The binder covered a patch of bacterial thioredoxin formed by the loop carrying its active-site tryptophan, two neighbouring loops and the edges of nearby helices. The starting design was a nanobody (VHH) of 114 residues.

Target sequence: MMSTFIETEDTKFAENIKKDTGLALVLFKSEWCPSCKRLWPVAEKISNDYKNKVNFFWTDASKNLKIATEYGVLAIPTLILFKGGIEKARNIGYLTENDLRAFIDKNA

Starting design: QVQLQESGGGLVQAGGSLRLSCAASGSNISGAAAGWYRQAPGKQREFVAISNSELTDYAGSVKGRFTISRDNAKNTVYLQMNSLEPEDTAVYYCNVLFNGRFYWGQGTQVTVSA

Computed backbone of the complex, before any changes:
């Protein structure tokens, strides 16, 4: 199954996101989370539509506690948009396709 | 809202066993993912074990020695720790992922002497 999302983790986050000079969207999720399962196909579709404009990452928030703690992620799914390695915006919980597009467009 | 209370920690000699309990109140957590984490002095809190009704996973360092289980009638999650080593010394925390939110207990100290 092909996906434009790249997995990041505690040891890779600085290289993947903090040193990125462009836009990065990080999805905090877990395979243990039903609402994350609802969001995933929406996020995959959007990632394909934006693949040359935004770099897409996901991380398992149940296992990557350093990142989750650093950014205060207390609930999942959570999307955080970074620009030049700096957090610009976040969304907590499920988003429809249209709302996710608006989230990216408004904050890009 | 979920409230979690750990118990069962203590001092034990290397090679010994302990069973930790995590009693949940406020909501029925059957079916929710629940896990155990630990933090040794001067180190970051790290994953130990997690399970729900279908899946179970362990950190490599504890696989084969630790077993997570639950008793849904008691709304309680357990961690059976066998063949304990001094490196297992840490504060152990229970965690539940309920309705998309992480809830944490206060921790229970486990100290393993050589």
């Amino acid at each position: 199954m092909m996906s434009t999302f790249i997995e990041t983790e505690d040891t890779k986050f600085a290289e993947n996101i903090k040193k990125d000079t462009g836009l990065a969207l990080v999805l905090f999720k877990s395979e243990w989370c039903p609402s994350c399962k609802r969001l995933w196909p929406v996020a995959e579709k959007i990632s394909n539509d934006y693949k040359n404009k935004v770099n897409f990452f996901w991380t398992d928030a149940s296992k990557n506690l350093k990142i989750a703690t650093e950014y205060g992620v207390l609930a999942i799914p959570t999307l955080i948009l970074f620009k030049g390695g700096i957090e610009k915006a976040r969304n907590i919980g499920y988003l429809t396709e249209n709302d996710l597009r608006a989230f990216i467009d408004k904050n890009a | 809202q979920v409230q979690l209370q750990e118990s069962g920690g203590g001092l034990v000699q290397a090679g010994g066993s302990l069973r930790l309990s995590c009693a949940a109140s406020g909501s029925n957590i059957s079916g929710a993912a629940a896990g155990w984490y630990r933090q040794a002095p001067g180190k970051q809190r790290e994953f130990v074990a997690i399970s729900n009704s279908e899946l179970t996973d362990y950190a490599g360092s504890v696989k084969g020695r630790f077993t997570i289980s639950r008793d849904n009638a008691k709304n309680t999650v357990y961690l059976q720790m066998n063949s304990l080593e001094p490196e297992d010394t840490a504060v152990y925390y229970c965690n539940v992922l309920f309705n998309g939110r992480f809830y944490w207990g206060q921790g229970t100290q486990v100290t393993v002497s050589a």

All structures and binding outcomes here came from computation, not from measurement. Numbering is sequential along each chain and follows no antibody scheme.

At the start, the binder's Ala33 (CDR1), Ile50, Asn52, Leu55 and Asp57 (CDR2) and Leu97 (CDR3) surrounded target Trp32. CDR3 also made backbone hydrogen bonds to target Leu74 and Ile76, while the framework met target Ser62, Lys63 and Leu65. Each mutant was built on and compared with the best design so far, called the reference.

## Mutant 1: position 50

The prediction for swapping isoleucine 50 to tyrosine was a large loss of binding. The isoleucine, in CDR2, had rested against target Trp32. Aromatic rings can pack well together, but this mutant had no reliable pose to show what went wrong. The starting design remained the reference.

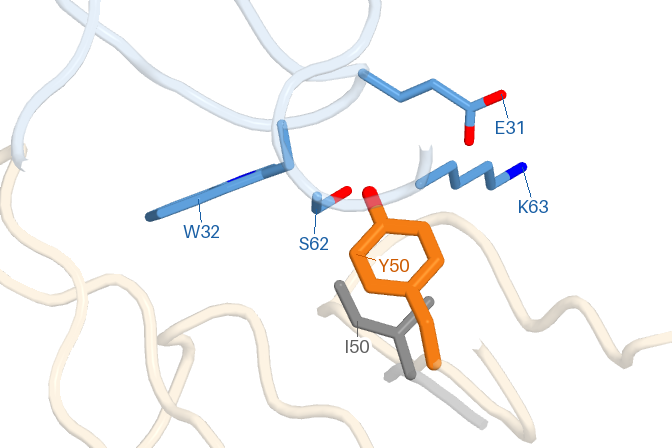
Isoleucine 50 to tyrosine near target Glu31, Trp32, Ser62 and Lys63, with the old side chain gray, the new one orange and target residues blue. Each close-up shows one of several predicted models, with close polar atoms joined by dashes; the discussion ignores those that don't recur across predictions.

## Mutant 2: position 57

With aspartate 57 changed to isoleucine, the binder was expected to bind far less avidly than the reference. The aspartate had touched target Trp32 and formed a salt bridge with target Lys63. Isoleucine cannot pair with a charge, which may explain why no convincing complex emerged. The swap was dropped.

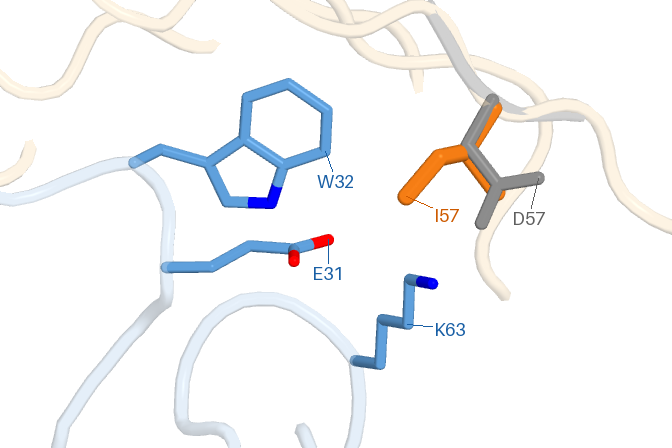
Aspartate 57 to isoleucine, laid onto the earlier design's pose, near target Glu31, Trp32 and Lys63.

## Mutant 3: positions 50 and 51

Isoleucine 50 to tryptophan and serine 51 to tryptophan were modelled together and appeared to impair binding severely. Ile50 had lain against target Trp32, which Ser51 only grazed. Two adjacent indoles may have been hard to accommodate, but the placement was too uncertain to tell. Neither was kept.

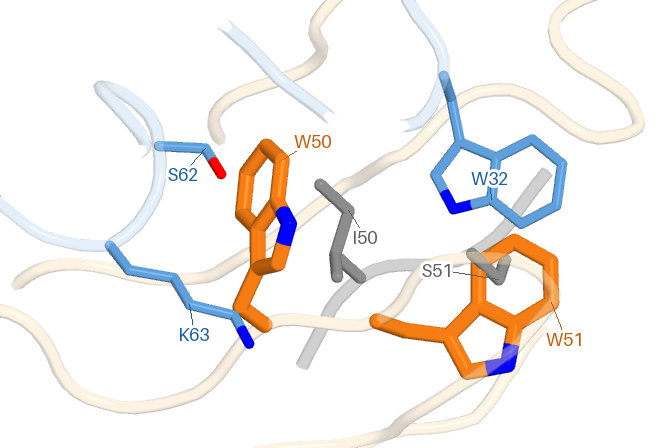
Isoleucine 50 and serine 51, each to tryptophan, near target Trp32, Ser62 and Lys63.

## Mutant 4: positions 55 and 56

When the binder took on leucine 55 to lysine and threonine 56 to valine, its predicted engagement was enhanced. Lys55 kept the leucine's contact with target Trp32 and added a salt bridge to target Glu31, although it came near the like charge of target Lys37. Position 56 only brushed that tryptophan before and after, and the binder's Phe102 lost its packing against target Leu74.

Lysine's hydrocarbon stem and charged tip plausibly suited a ring beside an acid, but the swaps were not tested separately. This mutant became the reference.

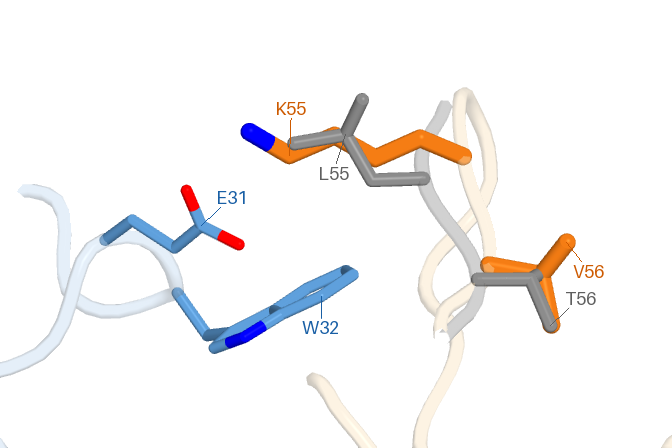
Leucine 55 to lysine and threonine 56 to valine, beside target Glu31 and Trp32.

## Mutant 5: positions 52 and 100

Checked in silico, asparagine 52 to arginine with glycine 100 to arginine looked like a downgrade. Arg52 still touched target Trp32 and also reached target Pro34, while Arg100 merely kept the backbone hydrogen bond to target Ile76. The binder's Phe102 regained target Leu74, but its Ala33 and Leu97 both lost the tryptophan. That looser enclosure may have outweighed the additions, and the reference stood.

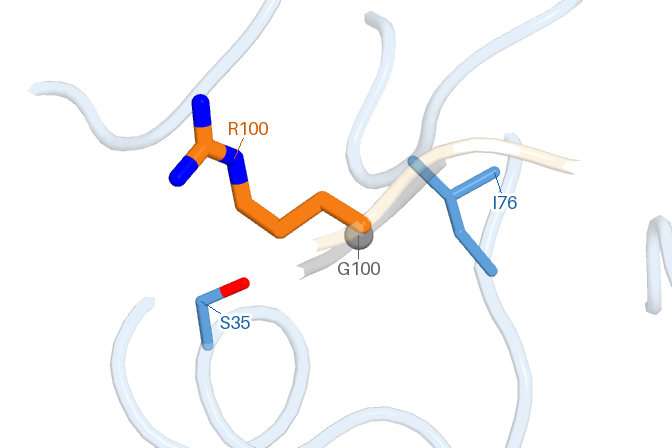
Glycine 100 to arginine, near target Ser35 and Ile76.

## Mutant 6: positions 33 and 50

With alanine 33 to tryptophan and isoleucine 50 to leucine in place, the modelled binder plausibly bound much worse. Both original residues had bordered target Trp32, and the mutant found no dependable pose. An indole replacing a methyl group may have filled the space the target's ring needed, though the leucine could also have contributed. Both were discarded.

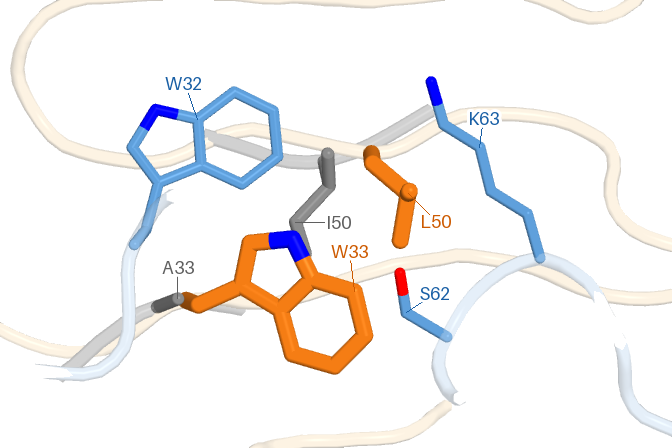
Alanine 33 to tryptophan and isoleucine 50 to leucine, near target Trp32, Ser62 and Lys63.

## Mutant 7: positions 97 and 102

For leucine 97 to valine with phenylalanine 102 to tyrosine, the computed result was a large loss. In CDR3, Leu97 had spanned target Trp32, Cys33 and Ile76, and Phe102 had covered target Ala61 and Ile76. Valine has less reach and tyrosine brings a hydroxyl to a nonpolar patch, so either could have hurt. No trustworthy pose resulted, and the reference was unchanged.

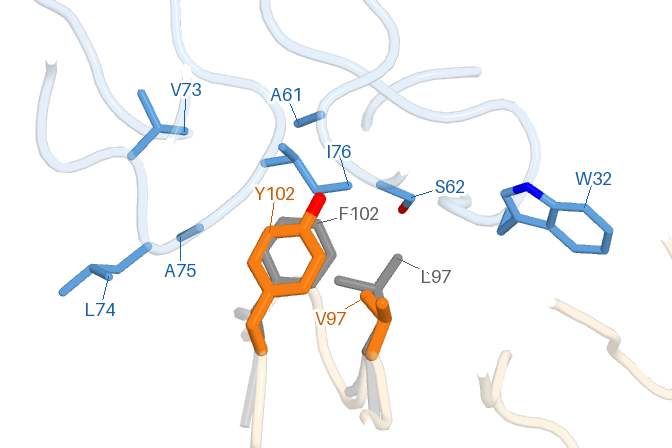
Leucine 97 to valine and phenylalanine 102 to tyrosine, with target Trp32, Ala61, Leu74 and Ile76.

## Mutant 8: position 100

The binder carrying glycine 100 to aspartate was predicted to bind more avidly than the reference. Asp100 kept the backbone hydrogen bond to target Ile76 and added a hydrogen bond to target Ser35, while the binder's Phe102 again packed against target Leu74. That serine lies near the start of a helix, generally a favourable place for a carboxylate, which may explain the gain. This mutant became the reference.

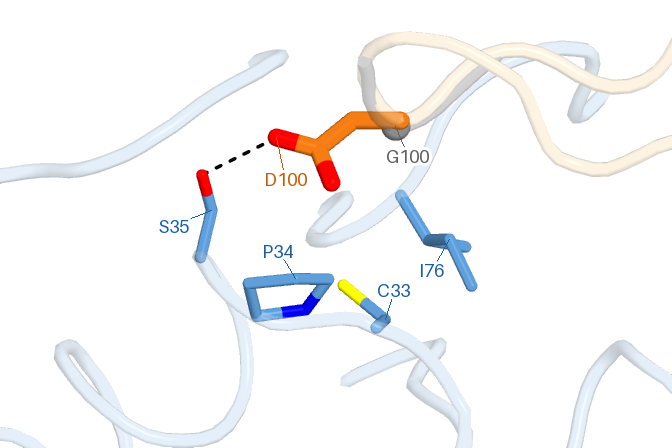
Glycine 100 to aspartate, beside target Cys33, Pro34, Ser35 and Ile76.

## Mutant 9: positions 57 and 100

Modelling aspartate 57 to asparagine with aspartate 100 to glycine indicated badly impaired binding. The swaps removed the charge paired with target Lys63 and the side chain bonded to target Ser35, and the pose became unreliable. Mutant 4 had docked with Gly100 and differed only at position 57, which implicated the asparagine. Asp57's salt bridge seemed worth its closeness to the like-charged target Glu31. Both aspartates stayed.

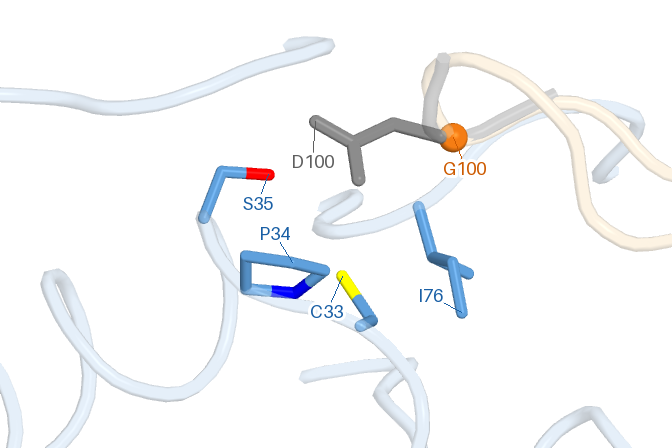
Aspartate 100 to glycine, near target Cys33, Pro34, Ser35 and Ile76.

## Mutant 10: position 102

Once phenylalanine 102 was changed to isoleucine, predicted engagement was greatly impaired. The binder adopted a different pose, in which Ile102 kept its packing and backbone bond with target Leu74 but traded target Ala61 and Ile76 for Leu65 and Val73. Hydrophobicity alone seemed insufficient, and the flat ring may have set the binder's position. The phenylalanine was retained.

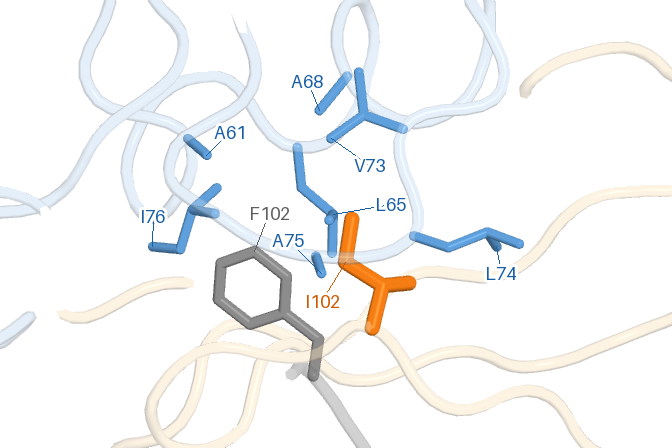
Phenylalanine 102 to isoleucine, among target Ala61, Leu65, Val73, Leu74 and Ile76.

## Mutant 11: positions 33 and 50

In silico, alanine 33 to aspartate with isoleucine 50 to phenylalanine looked like a major downgrade. Both positions had lined the site for target Trp32, and no credible pose remained. Burying a charge beside that ring could have been costly, but the phenylalanine's share was unknown. The reference stood.

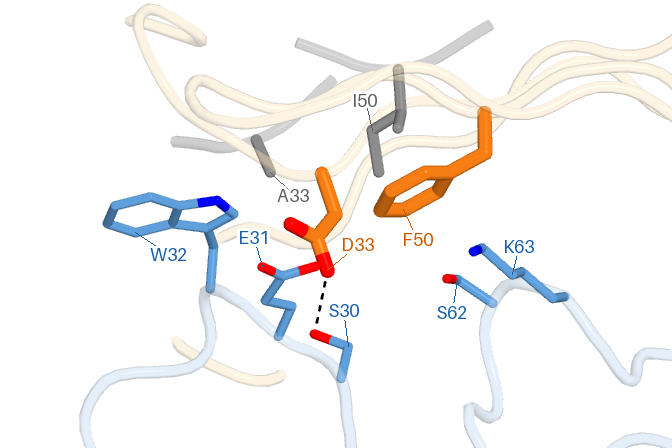
Alanine 33 to aspartate and isoleucine 50 to phenylalanine, near target Glu31, Trp32, Ser62 and Lys63.

## Mutant 12: positions 52 and 97

With asparagine 52 to aspartate and leucine 97 to methionine in place, the binder was expected to bind much worse. Asp52 still touched target Trp32, whereas Met97 kept target Cys33 and Ile76 but lost the tryptophan. Either that gap or the new charge beside the ring could have been responsible. Neither swap was carried forward.

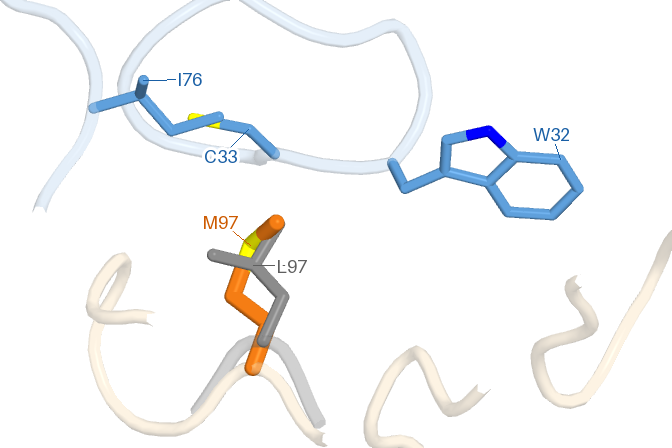
Leucine 97 to methionine, with target Trp32, Cys33 and Ile76.

## Mutant 13: position 33

The binding prediction for alanine 33 to isoleucine was a large loss. Ile33 still met target Trp32, but the binder's Tyr37 no longer packed against target Ser62, and its Lys55 lost the salt bridge to target Glu31 while moving clear of target Lys37. The extra bulk probably nudged the partners out of register. The alanine stayed.

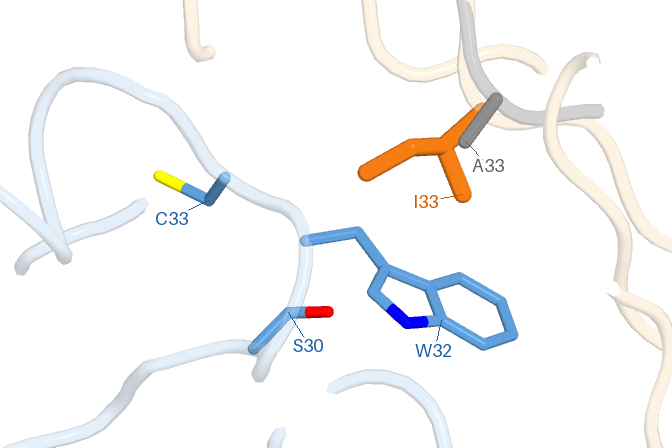
Alanine 33 to isoleucine, beside target Ser30, Trp32 and Cys33.

## Mutant 14: positions 33 and 102

Given alanine 33 to asparagine and phenylalanine 102 to methionine, the binder was predicted to bind far less avidly. Asn33 stayed against target Trp32 and gained a hydrogen bond to its backbone, but the binder's Leu97 lost that residue. Met102 kept target Ala61 and the backbone bond to target Leu74, yet no longer packed against target Leu74 or Ile76. One new hydrogen bond apparently could not repay the lost packing, and both swaps were dropped.

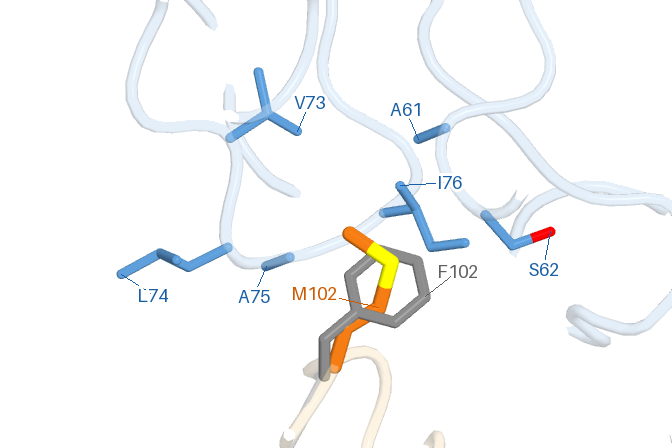
Phenylalanine 102 to methionine, with target Ala61, Leu74 and Ile76.

## Mutant 15: position 101

Arginine 101 to leucine, when modelled, appeared to impair binding heavily. Both side chains rested on target Ala75, although in the mutant the binder's Leu97 lost target Trp32. An indirect shift in CDR3 was possible, but the contacts did not explain so large a drop. The arginine was kept.

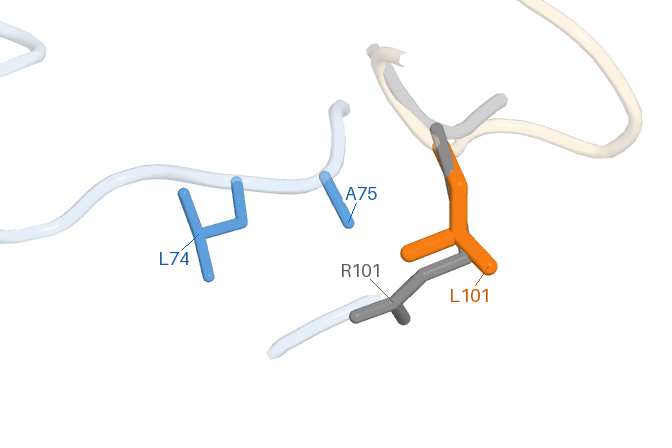
Arginine 101 to leucine, beside target Leu74 and Ala75.

## Mutant 16: positions 32 and 50

When the binder took on alanine 32 to serine and isoleucine 50 to tyrosine, its computed engagement was enhanced. The binder's position 32, in CDR1, had no stable target contact before or after. Tyr50 packed against target Trp32 as the isoleucine had, and the binder's Phe102 exchanged packing on target Leu74 for target Ser62.

The same tyrosine had fared very poorly in mutant 1, so its effect seemed to depend on the serine, the swaps kept since then, or both. The contacts did not settle which. This mutant became the reference.

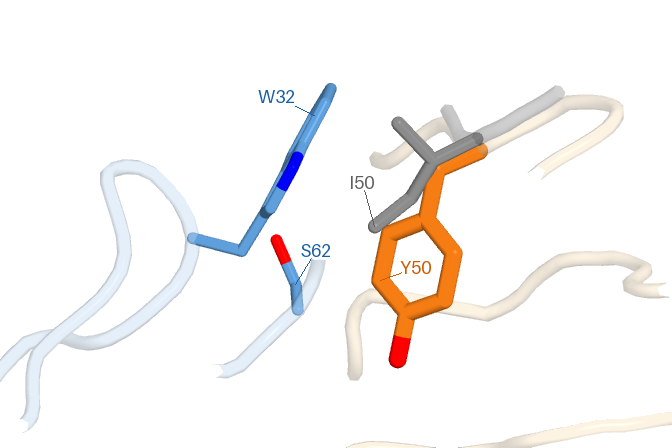
Isoleucine 50 to tyrosine, beside target Trp32 and Ser62.

## Mutant 17: positions 52 and 57

Checked computationally, asparagine 52 to phenylalanine with aspartate 57 to valine looked like a steep downgrade. Both original residues had flanked target Trp32, and the mutant could not be placed with confidence. The result matched earlier losses on removing the charge opposite target Lys63, though the phenylalanine may have added to it. The reference stood.

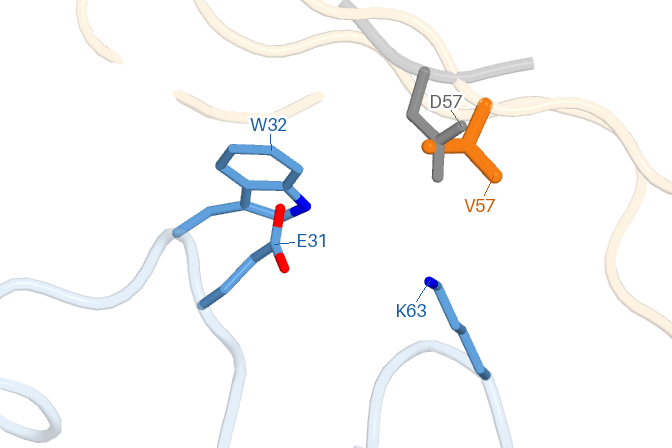
Aspartate 57 to valine, near target Glu31, Trp32 and Lys63.

## Mutant 18: positions 50 and 101

With tyrosine 50 to glutamine and arginine 101 to asparagine in place, predicted binding was much worse. Gln50 held no lasting target contact where the tyrosine had met target Trp32. Asn101 only skimmed target Leu74 and Ala75, and the binder's Lys55 stopped packing against target Glu31. The smaller polar side chains seemed to supply too little packing surface, and neither was kept.

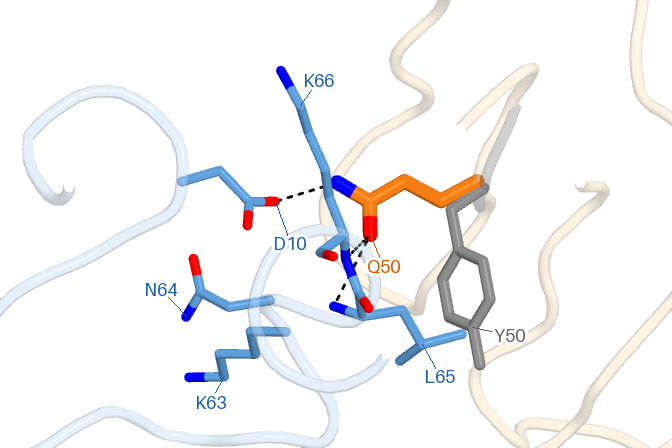
Tyrosine 50 to glutamine, with the old binder laid onto the new pose, near target Asp10, Lys63, Asn64, Leu65 and Lys66.

## The final design

Mutant 16 was the best overall, with a confidently modelled interface and predicted binding far better than the starting design's. It carried Ser32, Tyr50, Lys55, Val56 and Asp100.

Final sequence: QVQLQESGGGLVQAGGSLRLSCAASGSNISGSAAGWYRQAPGKQREFVAYSNSEKVDYAGSVKGRFTISRDNAKNTVYLQMNSLEPEDTAVYYCNVLFNDRFYWGQGTQVTVSA

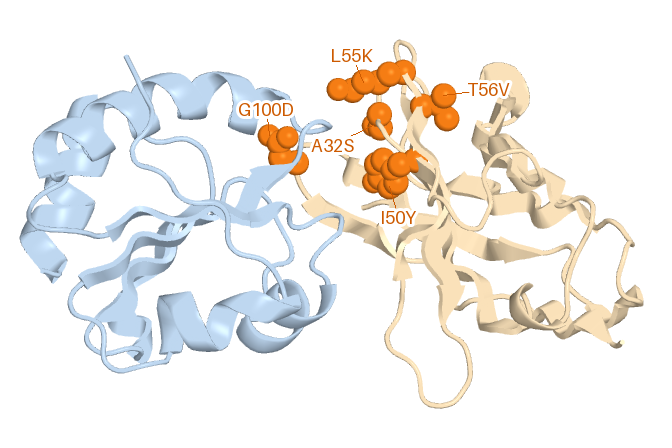
The final complex, with the target pale blue, the binder pale orange and the side chains that differ from the start as orange spheres.

The predictions favoured a close enclosure of target Trp32, with a small alanine at binder position 33, leucine at 97, asparagine at 52, and isoleucine or, in the final background, tyrosine at 50. Around it they favoured matched polar partners: Asp57 for target Lys63, Asp100 for target Ser35, and Lys55 (introduced with Val56) for target Glu31.

In CDR3, the favoured arrangement put the Phe102 ring over target Ala61 and Ile76 and Arg101 against target Ala75, with backbone hydrogen bonds to target Leu74 and Ile76. The framework's Tyr37, Arg45 and Phe47 covered target Ser62, Lys63 and Leu65 but were never varied.

The predictions argued against enlarging binder position 33, neutralising position 57, or replacing Arg101 or Phe102. Every mutant in which Leu97 was replaced or lost its contact with target Trp32 was also predicted to bind worse.